A tryptophan sits among the strands of the bacterial protein Cupin, in a site where hydrophobic side chains mix with acidic and basic ones. This protein is the target, and the binder is a nanobody of 121 residues.

Target sequence: MMKNIFENLEYPKGETQEKIDDLFSGKSFRVERILSGGQVSSEWYNQEKEEWVCLLQGEAKLEYENGSILSLQKGDILFIPAHQKHKVIYTSEQCIWLCVFEK

Starting binder sequence: DVQLVESGGGLVQAGGSLRLSCAASGFTFGYYSMYWGRQAPGKGREWVSDILTFTGSTYYASSVKGRFTISRDNAKNTLYLQMNNLKPEDTALYYCVKRGSGLIYGSEDVWGQGTQVTVSS

Folding the sequences together gives this model.
């Protein structure tokens, strides 16, 4: 059954958590859609697994532990290695993220 | 606090069936994808089956596909694993897992205590 990543968009505006929808789960990886509505990280995130990210809608900024800041706009792609500490320091009100995680 | 309590394990002969249950509490059950993992003696943890919130799709490790069926009942906050045609290599401690993830509020998976499944030949 085909599904459309741009359907059923319920942004968690004013909430303290993002909305996570798993789209696919394989042997070695899984794919998520993440919806955010202006939330920013409260703490540094230091993940165990590799992550590939595409911002499908909206704008965002990430900060890395060394102080560098990466600005993302619609269509931008980012790879986050395991144990690379990062925070999201800005998101626009209606962000749609496509994320691929190592299992 | 997130709590995941597995039940339904036991000793069964090869070719038999078991149904595992996982009672979940401490979070909004329908908002999170869930999966089953297992750990055989002397081995690492292995992913077994996922059920997704967005599509409702189910996925299986190749070793269990066609024999195991994952399901969930959001009204009862319960995850299930129906295991048919069990084999000795299915012997393991089976864990219910709440999917961790996120980009902004990163979190790790939460694993239950597990329920033992032992398949004799």
């Amino acid at each position: 059954m085909m599904k459309n990543i741009f359907e059923n968009l319920e942004y968690p505006k004013g909430e303290t958590q993002e909305k996570i929808d798993d789209l696919f789960s394989g042997k070695s990886f899984r794919v998520e859609r993440i919806l955010s509505g202006g939330q920013v990280s409260s703490e540094w995130y230091n993940q165990e697994k590799e992550e590939w990210v595409c911002l499908l809608q909206g704008e965002a900024k990430l900060e890395y532990e060394n102080g560098s800041i990466l600005s993302l706009q619609k269509g931008d792609i980012l790879f986050i290695p395991a144990h690379q500490k990062h925070k999201v320091i800005y998101t626009s009100e209606q962000c749609i993220w496509l994320c691929v995680f190592e299992k | 606090d997130v709590q995941l309590v597995e039940s339904g394990g036991g000793l069964v002969q090869a070719g038999g069936s078991l149904r595992l249950s996982c009672a979940a509490s401490g979070f909004t059950f329908g908002y999170y994808s869930m999966y089953w993992g297992r750990q055989a003696p002397g081995k690492g943890r292995e992913w077994v089956s996922d059920i997704l919130t967005f599509t409702g799709s189910t996925y299986y490790a190749s070793s269990v596909k066609g024999r195991f069926t994952i399901s969930r009942d959001n009204a009862k906050n319960t995850l299930y694993l129906q295991m048919n045609n069990l084999k000795p290599e299915d012997t393991a401690l089976y864990y219910c897992v709440k999917r961790g993830s996120g980009l902004i509020y990163g979190s790790e998976d939460v694993w239950g205590q597990g329920t033992q499944v032992t398949v004799s030949s």

All structures here are computed, as are the effects on binding judged from them; nothing is measured. Each step mutates the best design so far, called the reference, and is compared with it.

## Step 1: Positions 53 and 105

The binder receives asparagine in place of Thr53 and serine in place of Tyr105. Thr53, in CDR2, only grazes target Ile20, Asp21 and Asp22. Tyr105, in CDR3, lies against target Thr16, Gln17, Glu18 and Gln39, with hydrogen bonds to Thr16 and Glu18.

After these mutations, the binder is predicted to bind tighter, and it becomes the reference. Asn53 hydrogen-bonds to the backbone of target Ile20 and Asp22, while Ser105 engages Glu18 through both backbone and side chain. The new bonds may outweigh the loss of links from binder Arg99 to target Asp22 and from binder Ile104 to target Glu18, but neither mutation can be credited alone.

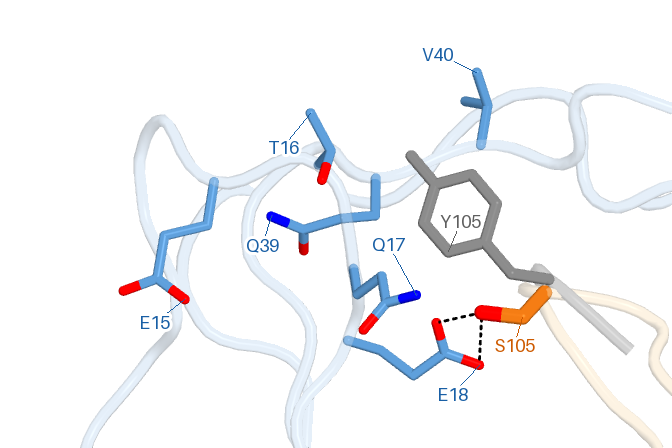
Serine (orange) in place of binder Tyr105 (gray), with target residues in blue, including Thr16, Gln17, Glu18 and Gln39. Only one of the repeated predictions is pictured each time, with dashes for its possible hydrogen bonds; the text counts only contacts that most of the models share.

## Step 2: Position 106

This step puts lysine in place of Gly106, a CDR3 residue that scarcely reaches target Tyr45.

The prediction is for better binding, and the lysine is carried forward. It rests on Tyr45, bonds to it through the backbone, and forms a salt bridge with target Glu51 and a hydrogen bond with target His86. The backbones of binder Leu103 and Ile104 also gain bonds to target Glu18. Lysine probably fits because its hydrocarbon stem can lie along a ring while its charged tip reaches a carboxylate.

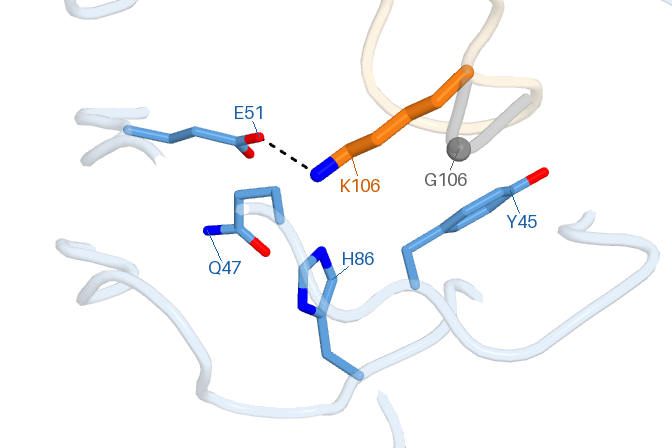
Lysine in place of Gly106, with target Tyr45, Gln47, Glu51 and His86.

## Step 3: Positions 52 and 54

CDR2 takes valine in place of Leu52 and arginine in place of Phe54. The leucine covers target Asp22, Leu23 and Phe24, and the phenylalanine meets target Asp21, Leu23 and Arg33.

The pair leaves the modelled hold far looser, and the reference stands. The binder cannot be placed reliably, so no new contacts can be read. Shortening one hydrophobic side chain and bringing a positive charge near target Arg33 could each do harm.

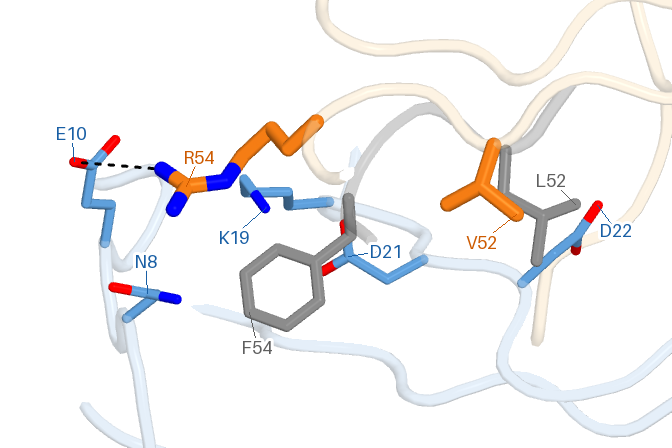
Valine in place of Leu52 and arginine in place of Phe54, with the old binder overlaid on the new pose near target Lys19, Asp21 and Asp22.

## Step 4: Positions 104 and 106

CDR3 takes arginine in place of Ile104 and asparagine in place of Lys106. Ile104 nestles against target Glu18, Gln39, Val40 and Val88, its backbone bonded to Glu18 and Ser41. Lys106 engages target Tyr45, Glu51 and His86.

Against the target, these mutations make for a far worse predicted binder, and both are dropped. Arg104 forms a salt bridge with target Glu18 but now lies against Ile34, Tyr45, Gln47 and Phe101. Asn106 bonds to the backbone of target Asn46. These contacts apparently cannot replace the isoleucine's hydrophobic seat and the lysine's charge pair, though the share of each loss is unknown.

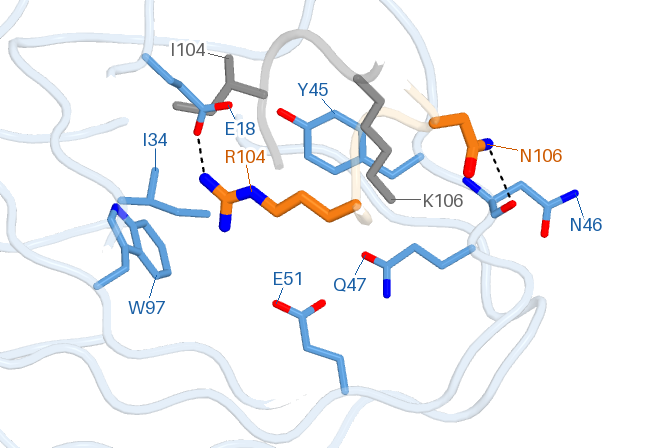
Arginine in place of Ile104 and asparagine in place of Lys106, with the old binder overlaid on the new pose near target Glu18, Tyr45, Asn46 and Glu51.

## Step 5: Position 54

The mutation is tryptophan in place of Phe54, whose ring touches target Asp21, Leu23 and Arg33.

Afterwards the binder is expected to bind about as before, and the reference keeps phenylalanine. Tryptophan retains the same partners and also reaches target Lys3. The surface seems to have room for a larger ring without rewarding it.

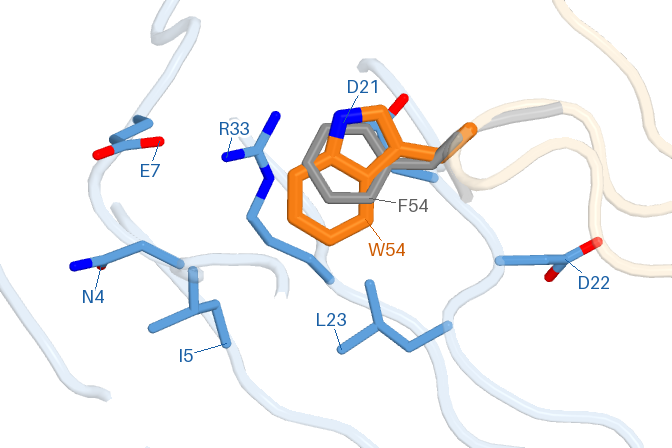
Tryptophan in place of Phe54, with target residues including Asp21, Leu23 and Arg33.

## Step 6: Positions 53 and 104

This variant has arginine in place of Asn53 and proline in place of Ile104. Asn53 bonds to the backbone of target Ile20 and Asp22. Ile104 sits against target Val40 and Val88, with backbone bonds to Glu18 and Ser41.

The computed verdict is far worse, and neither mutation is kept. No dependable arrangement of the complex emerges. Proline lacks a backbone amide hydrogen and arginine is much longer than asparagine, so either could disrupt hydrogen bonding.

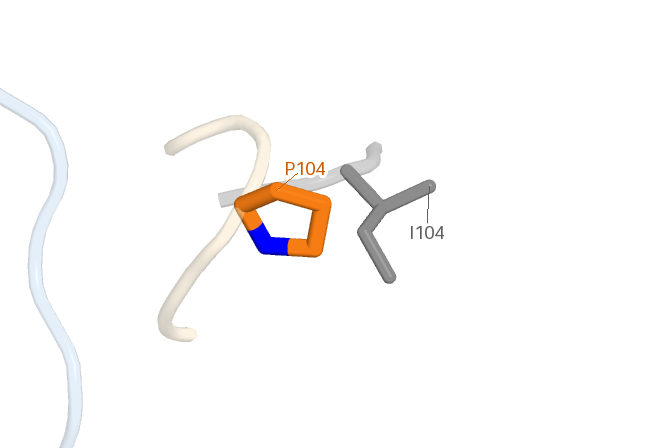
Proline in place of Ile104, with the old binder overlaid on the new pose and no target residue close enough to draw.

## Step 7: Position 53

Here arginine in place of Asn53 is the only mutation, replacing the amide that bonds to target Ile20 and Asp22.

It leaves the predicted hold far looser, and Asn53 stays. The binder's placement is again uncertain. Arginine alone thus suffices for a large loss, and the previous step says little about proline. A short amide probably fits against the target backbone where a long, charged group cannot.

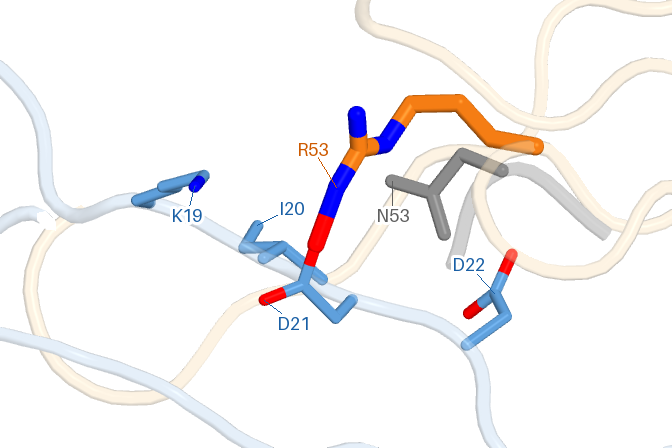
Arginine in place of Asn53, with target Lys19, Ile20, Asp21 and Asp22.

## Step 8: Position 105

The binder receives aspartate in place of Ser105, which in the current reference holds target Glu18 through a backbone hydrogen bond.

This makes for an essentially unchanged binder in the prediction, and serine remains. Asp105 keeps the backbone bond and adds hydrogen bonds to target Ser42 and Tyr45. Their benefit may be offset by the cost of stripping water from a carboxylate.

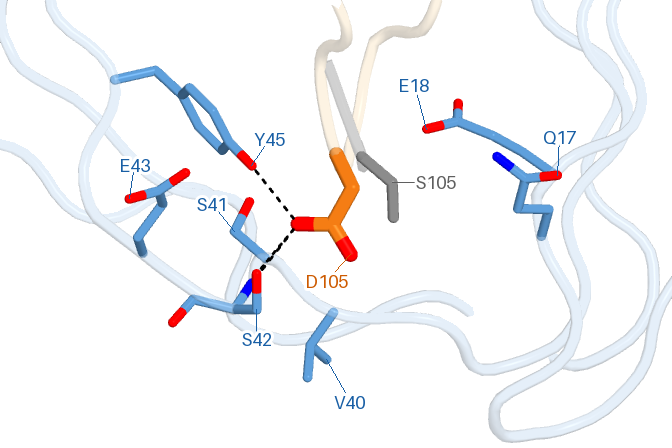
Aspartate in place of Ser105, with target residues including Glu18, Ser42 and Tyr45.

## Step 9: Position 33

CDR1 takes methionine in place of Ser33, which touches target Asp22 and hydrogen-bonds to it.

After this mutation, the binder is predicted to bind more loosely, so Ser33 is retained. Methionine still touches Asp22 but makes no hydrogen bond, and binder Leu52 and Tyr59 lose contact with target Leu23 and Phe24, respectively. A small hydroxyl likely suits the carboxylate, whereas extra bulk may unsettle its neighbours.

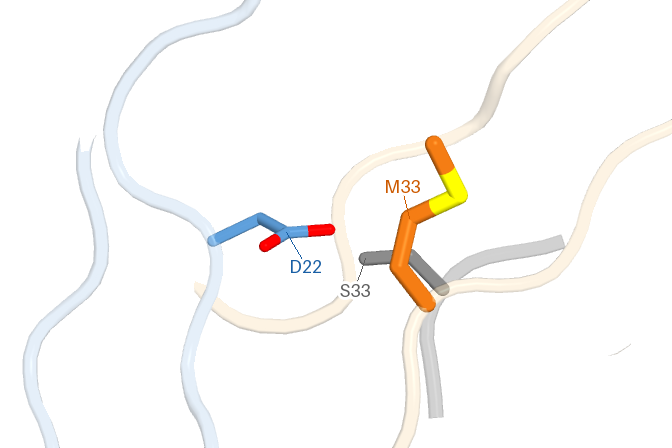
Methionine in place of Ser33, beside target Asp22.

## Step 10: Position 54

This step puts isoleucine in place of Phe54, the ring lying on target Asp21, Leu23 and Arg33.

The prediction comes out worse, and the reference is unchanged. Isoleucine only brushes target Lys19, and binder Thr55 parts from target Leu23. A short, branched side chain seems unable to span the surface that a flat ring covers.

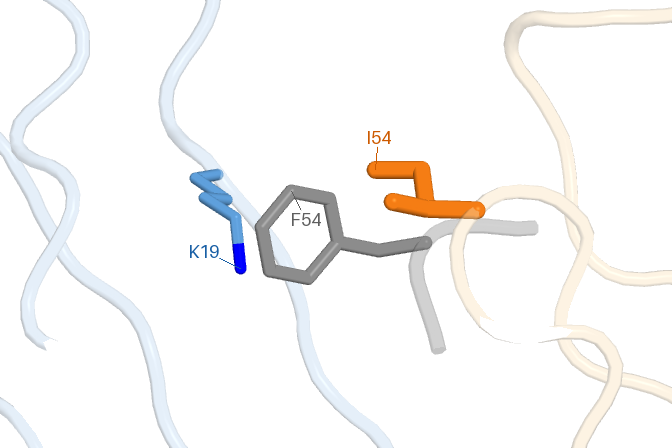
Isoleucine in place of Phe54, with the old binder overlaid on the new pose near target Lys19.

## Step 11: Position 54

The mutation is leucine in place of Phe54, at the same patch of target Asp21, Leu23 and Arg33.

It leaves the modelled hold looser than that of the reference and is set aside. Leucine touches target Met2 and Asp21 but misses Leu23 and Arg33. Binder Asn53 gains a bond to target Asp21, while binder Thr55 again loses its contact with Leu23. Together with isoleucine and tryptophan, this suggests that aromatic shape matters here beyond hydrophobicity.

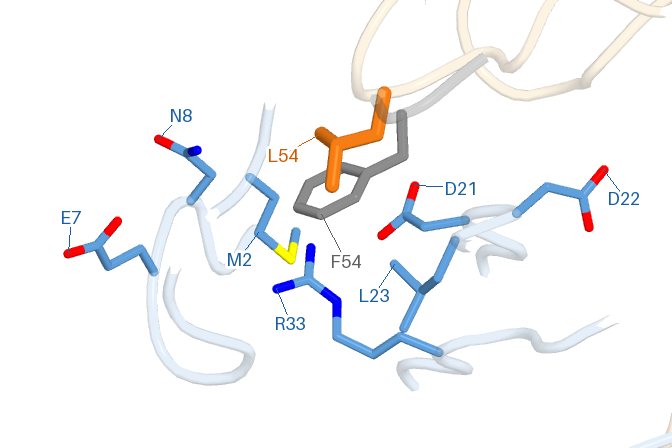
Leucine in place of Phe54, with target residues including Met2, Asp21, Leu23 and Arg33.

## Step 12: Positions 54 and 105

The binder receives tyrosine in place of Phe54 and isoleucine in place of Ser105. The old ring meets target Asp21, Leu23 and Arg33, and the serine's backbone bonds to target Glu18.

Together they make for a better predicted binder, which becomes the reference. Tyr54 keeps the ring's partners. Ile105 keeps the backbone bond and settles against target Gln17 and Gln39, while binder Ile104 extends its contacts to target Thr91 and Trp97. Binder Lys106 loses its bond to target His86. Closer CDR3 packing is a plausible reason for the gain, but neither mutation is tested alone.

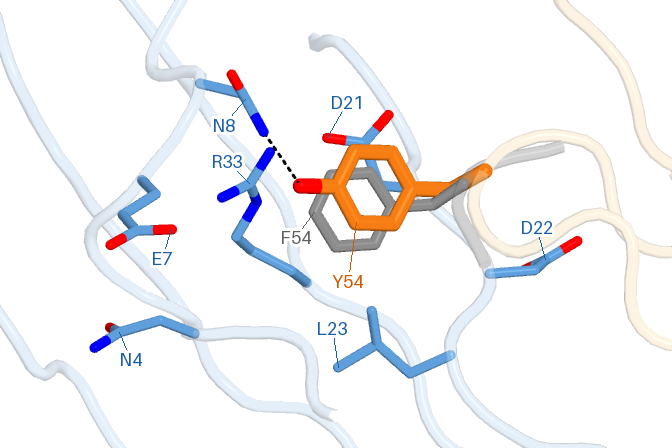
Tyrosine in place of Phe54, with target residues including Asp21, Leu23 and Arg33.

## Step 13: Positions 54 and 104

This variant has phenylalanine in place of Tyr54 and tyrosine in place of Ile104. Tyr54 rests on target Asp21, Leu23 and Arg33. Ile104 is surrounded by target Glu18, Gln39, Val40, Val88, Thr91 and Trp97.

After these mutations, the binder is expected to bind far more loosely, and both are discarded. Phe54 preserves the ring contacts and adds target Lys3. Tyr104 keeps its backbone bonds but loses Gln39, Val40 and Thr91, and binder Lys106 loses its backbone bond to target Tyr45. Since phenylalanine serves in earlier references, poor fit of the bulky Tyr104 is the likelier cause, though it is not isolated.

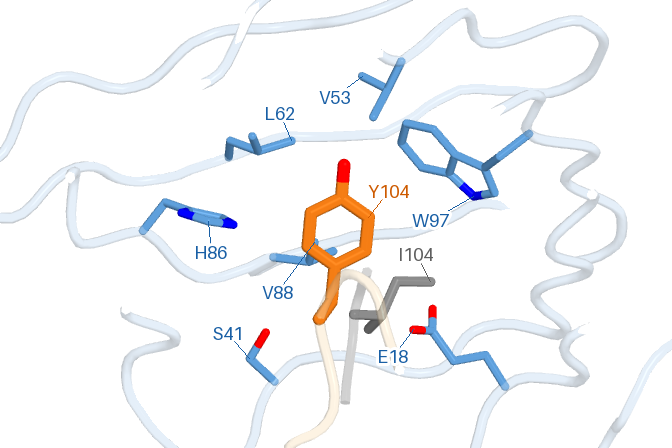
Tyrosine in place of Ile104, with target residues including Glu18, Ser41, Val88 and Trp97.

## Step 14: Position 31

CDR1 takes serine in place of Tyr31, which makes only glancing contact with target Ile20.

The computed verdict is better, and Ser31 joins the reference. It too hardly meets Ile20. Elsewhere, binder Ser101 gains contact with Ile20 and loses a bond to target Arg30, and binder Ile105 leaves target Gln39. These shifts do not explain the gain.

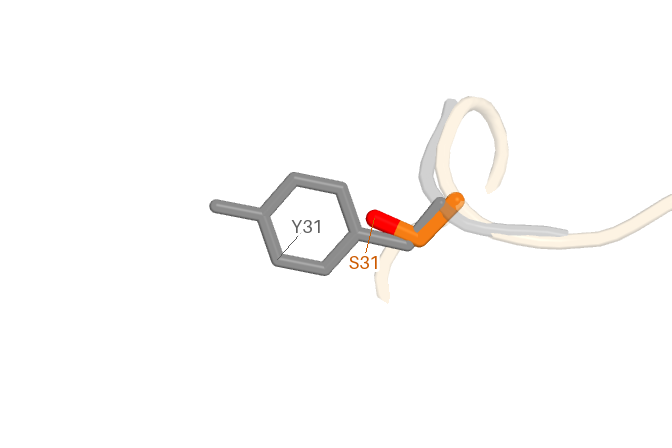
Serine in place of Tyr31, with no target residue close enough to draw.

## Step 15: Positions 105 and 106

CDR3 takes tryptophan in place of Ile105 and proline in place of Lys106. Ile105 touches target Gln17 and bonds to Glu18. Lys106 holds target Tyr45 and pairs with Glu51.

The mutations leave the predicted hold looser, and the reference stands. Trp105 keeps the old contacts, adds target Ser41 and bonds to the backbone of target Val40. Pro106 still touches Tyr45, but the backbone bond and salt bridge are gone. That loss is a plausible cause, given step 2, although the tryptophan may contribute.

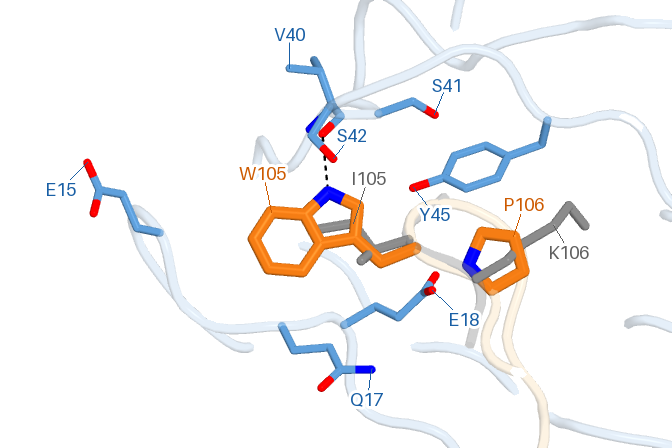
Tryptophan in place of Ile105 and proline in place of Lys106, with target residues including Gln17, Glu18, Val40 and Tyr45.

## Step 16: Position 59

The mutation is asparagine in place of Tyr59, a CDR2 residue lying on target Phe24 and Ser25.

It makes for much the same binder in the model, and Tyr59 is kept. Asparagine only skims Ser25. Binder Arg99 gains a salt bridge to target Asp22, while binder Asp50 loses one to target Lys103. Either the changes balance or the tyrosine contributes little.

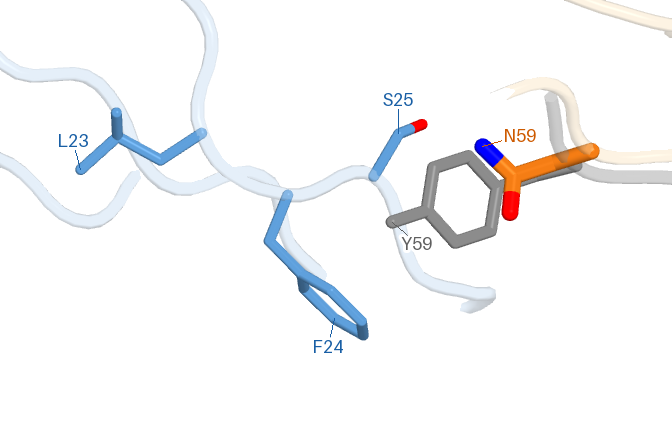
Asparagine in place of Tyr59, with target Leu23, Phe24 and Ser25.

## The resulting design

The best design is the reference from step 14, which differs from the start by Ser31, Asn53, Tyr54, Ile105 and Lys106. It is predicted to bind far better than the start, and its interface is modelled with confidence.

Final binder sequence: DVQLVESGGGLVQAGGSLRLSCAASGFTFGSYSMYWGRQAPGKGREWVSDILNYTGSTYYASSVKGRFTISRDNAKNTLYLQMNNLKPEDTALYYCVKRGSGLIIKSEDVWGQGTQVTVSS

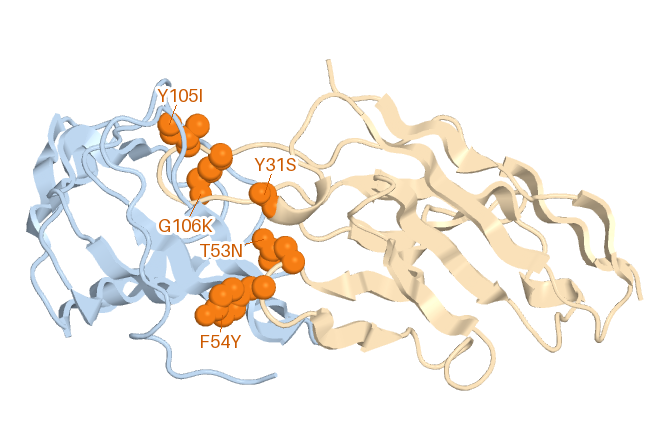
The whole final complex, with the target pale blue, the binder pale orange and the side chains that differ from the start as orange spheres.

The predictions favor a binder that grips two parts of this target. Along the target strand from Ile20 to Ser25, they favor compact hydrogen-bonding side chains at binder positions 33 and 53, serine and asparagine respectively, and an aromatic ring at 54. Binder Asp50 and Leu52 add contacts there, though neither is tested alone. Serine is preferred to tyrosine at 31 for no evident reason, and position 59 tolerates asparagine.

Around target Trp97, the favored designs bond the CDR3 backbone to target Glu18, Ser41 and Tyr45 and seat binder Leu103 and Ile104 among hydrophobic side chains. Lysine at 106 reaches target Glu51. Position 105 is more permissive, with every side chain tried preserving its backbone bond.

The modelled results argue against arginine at 53, methionine at 33 and branched aliphatic residues at 54. With less certainty, because they appear only in paired mutations, they also argue against valine at 52, arginine at 54, arginine or tyrosine at 104, and giving up the lysine at 106.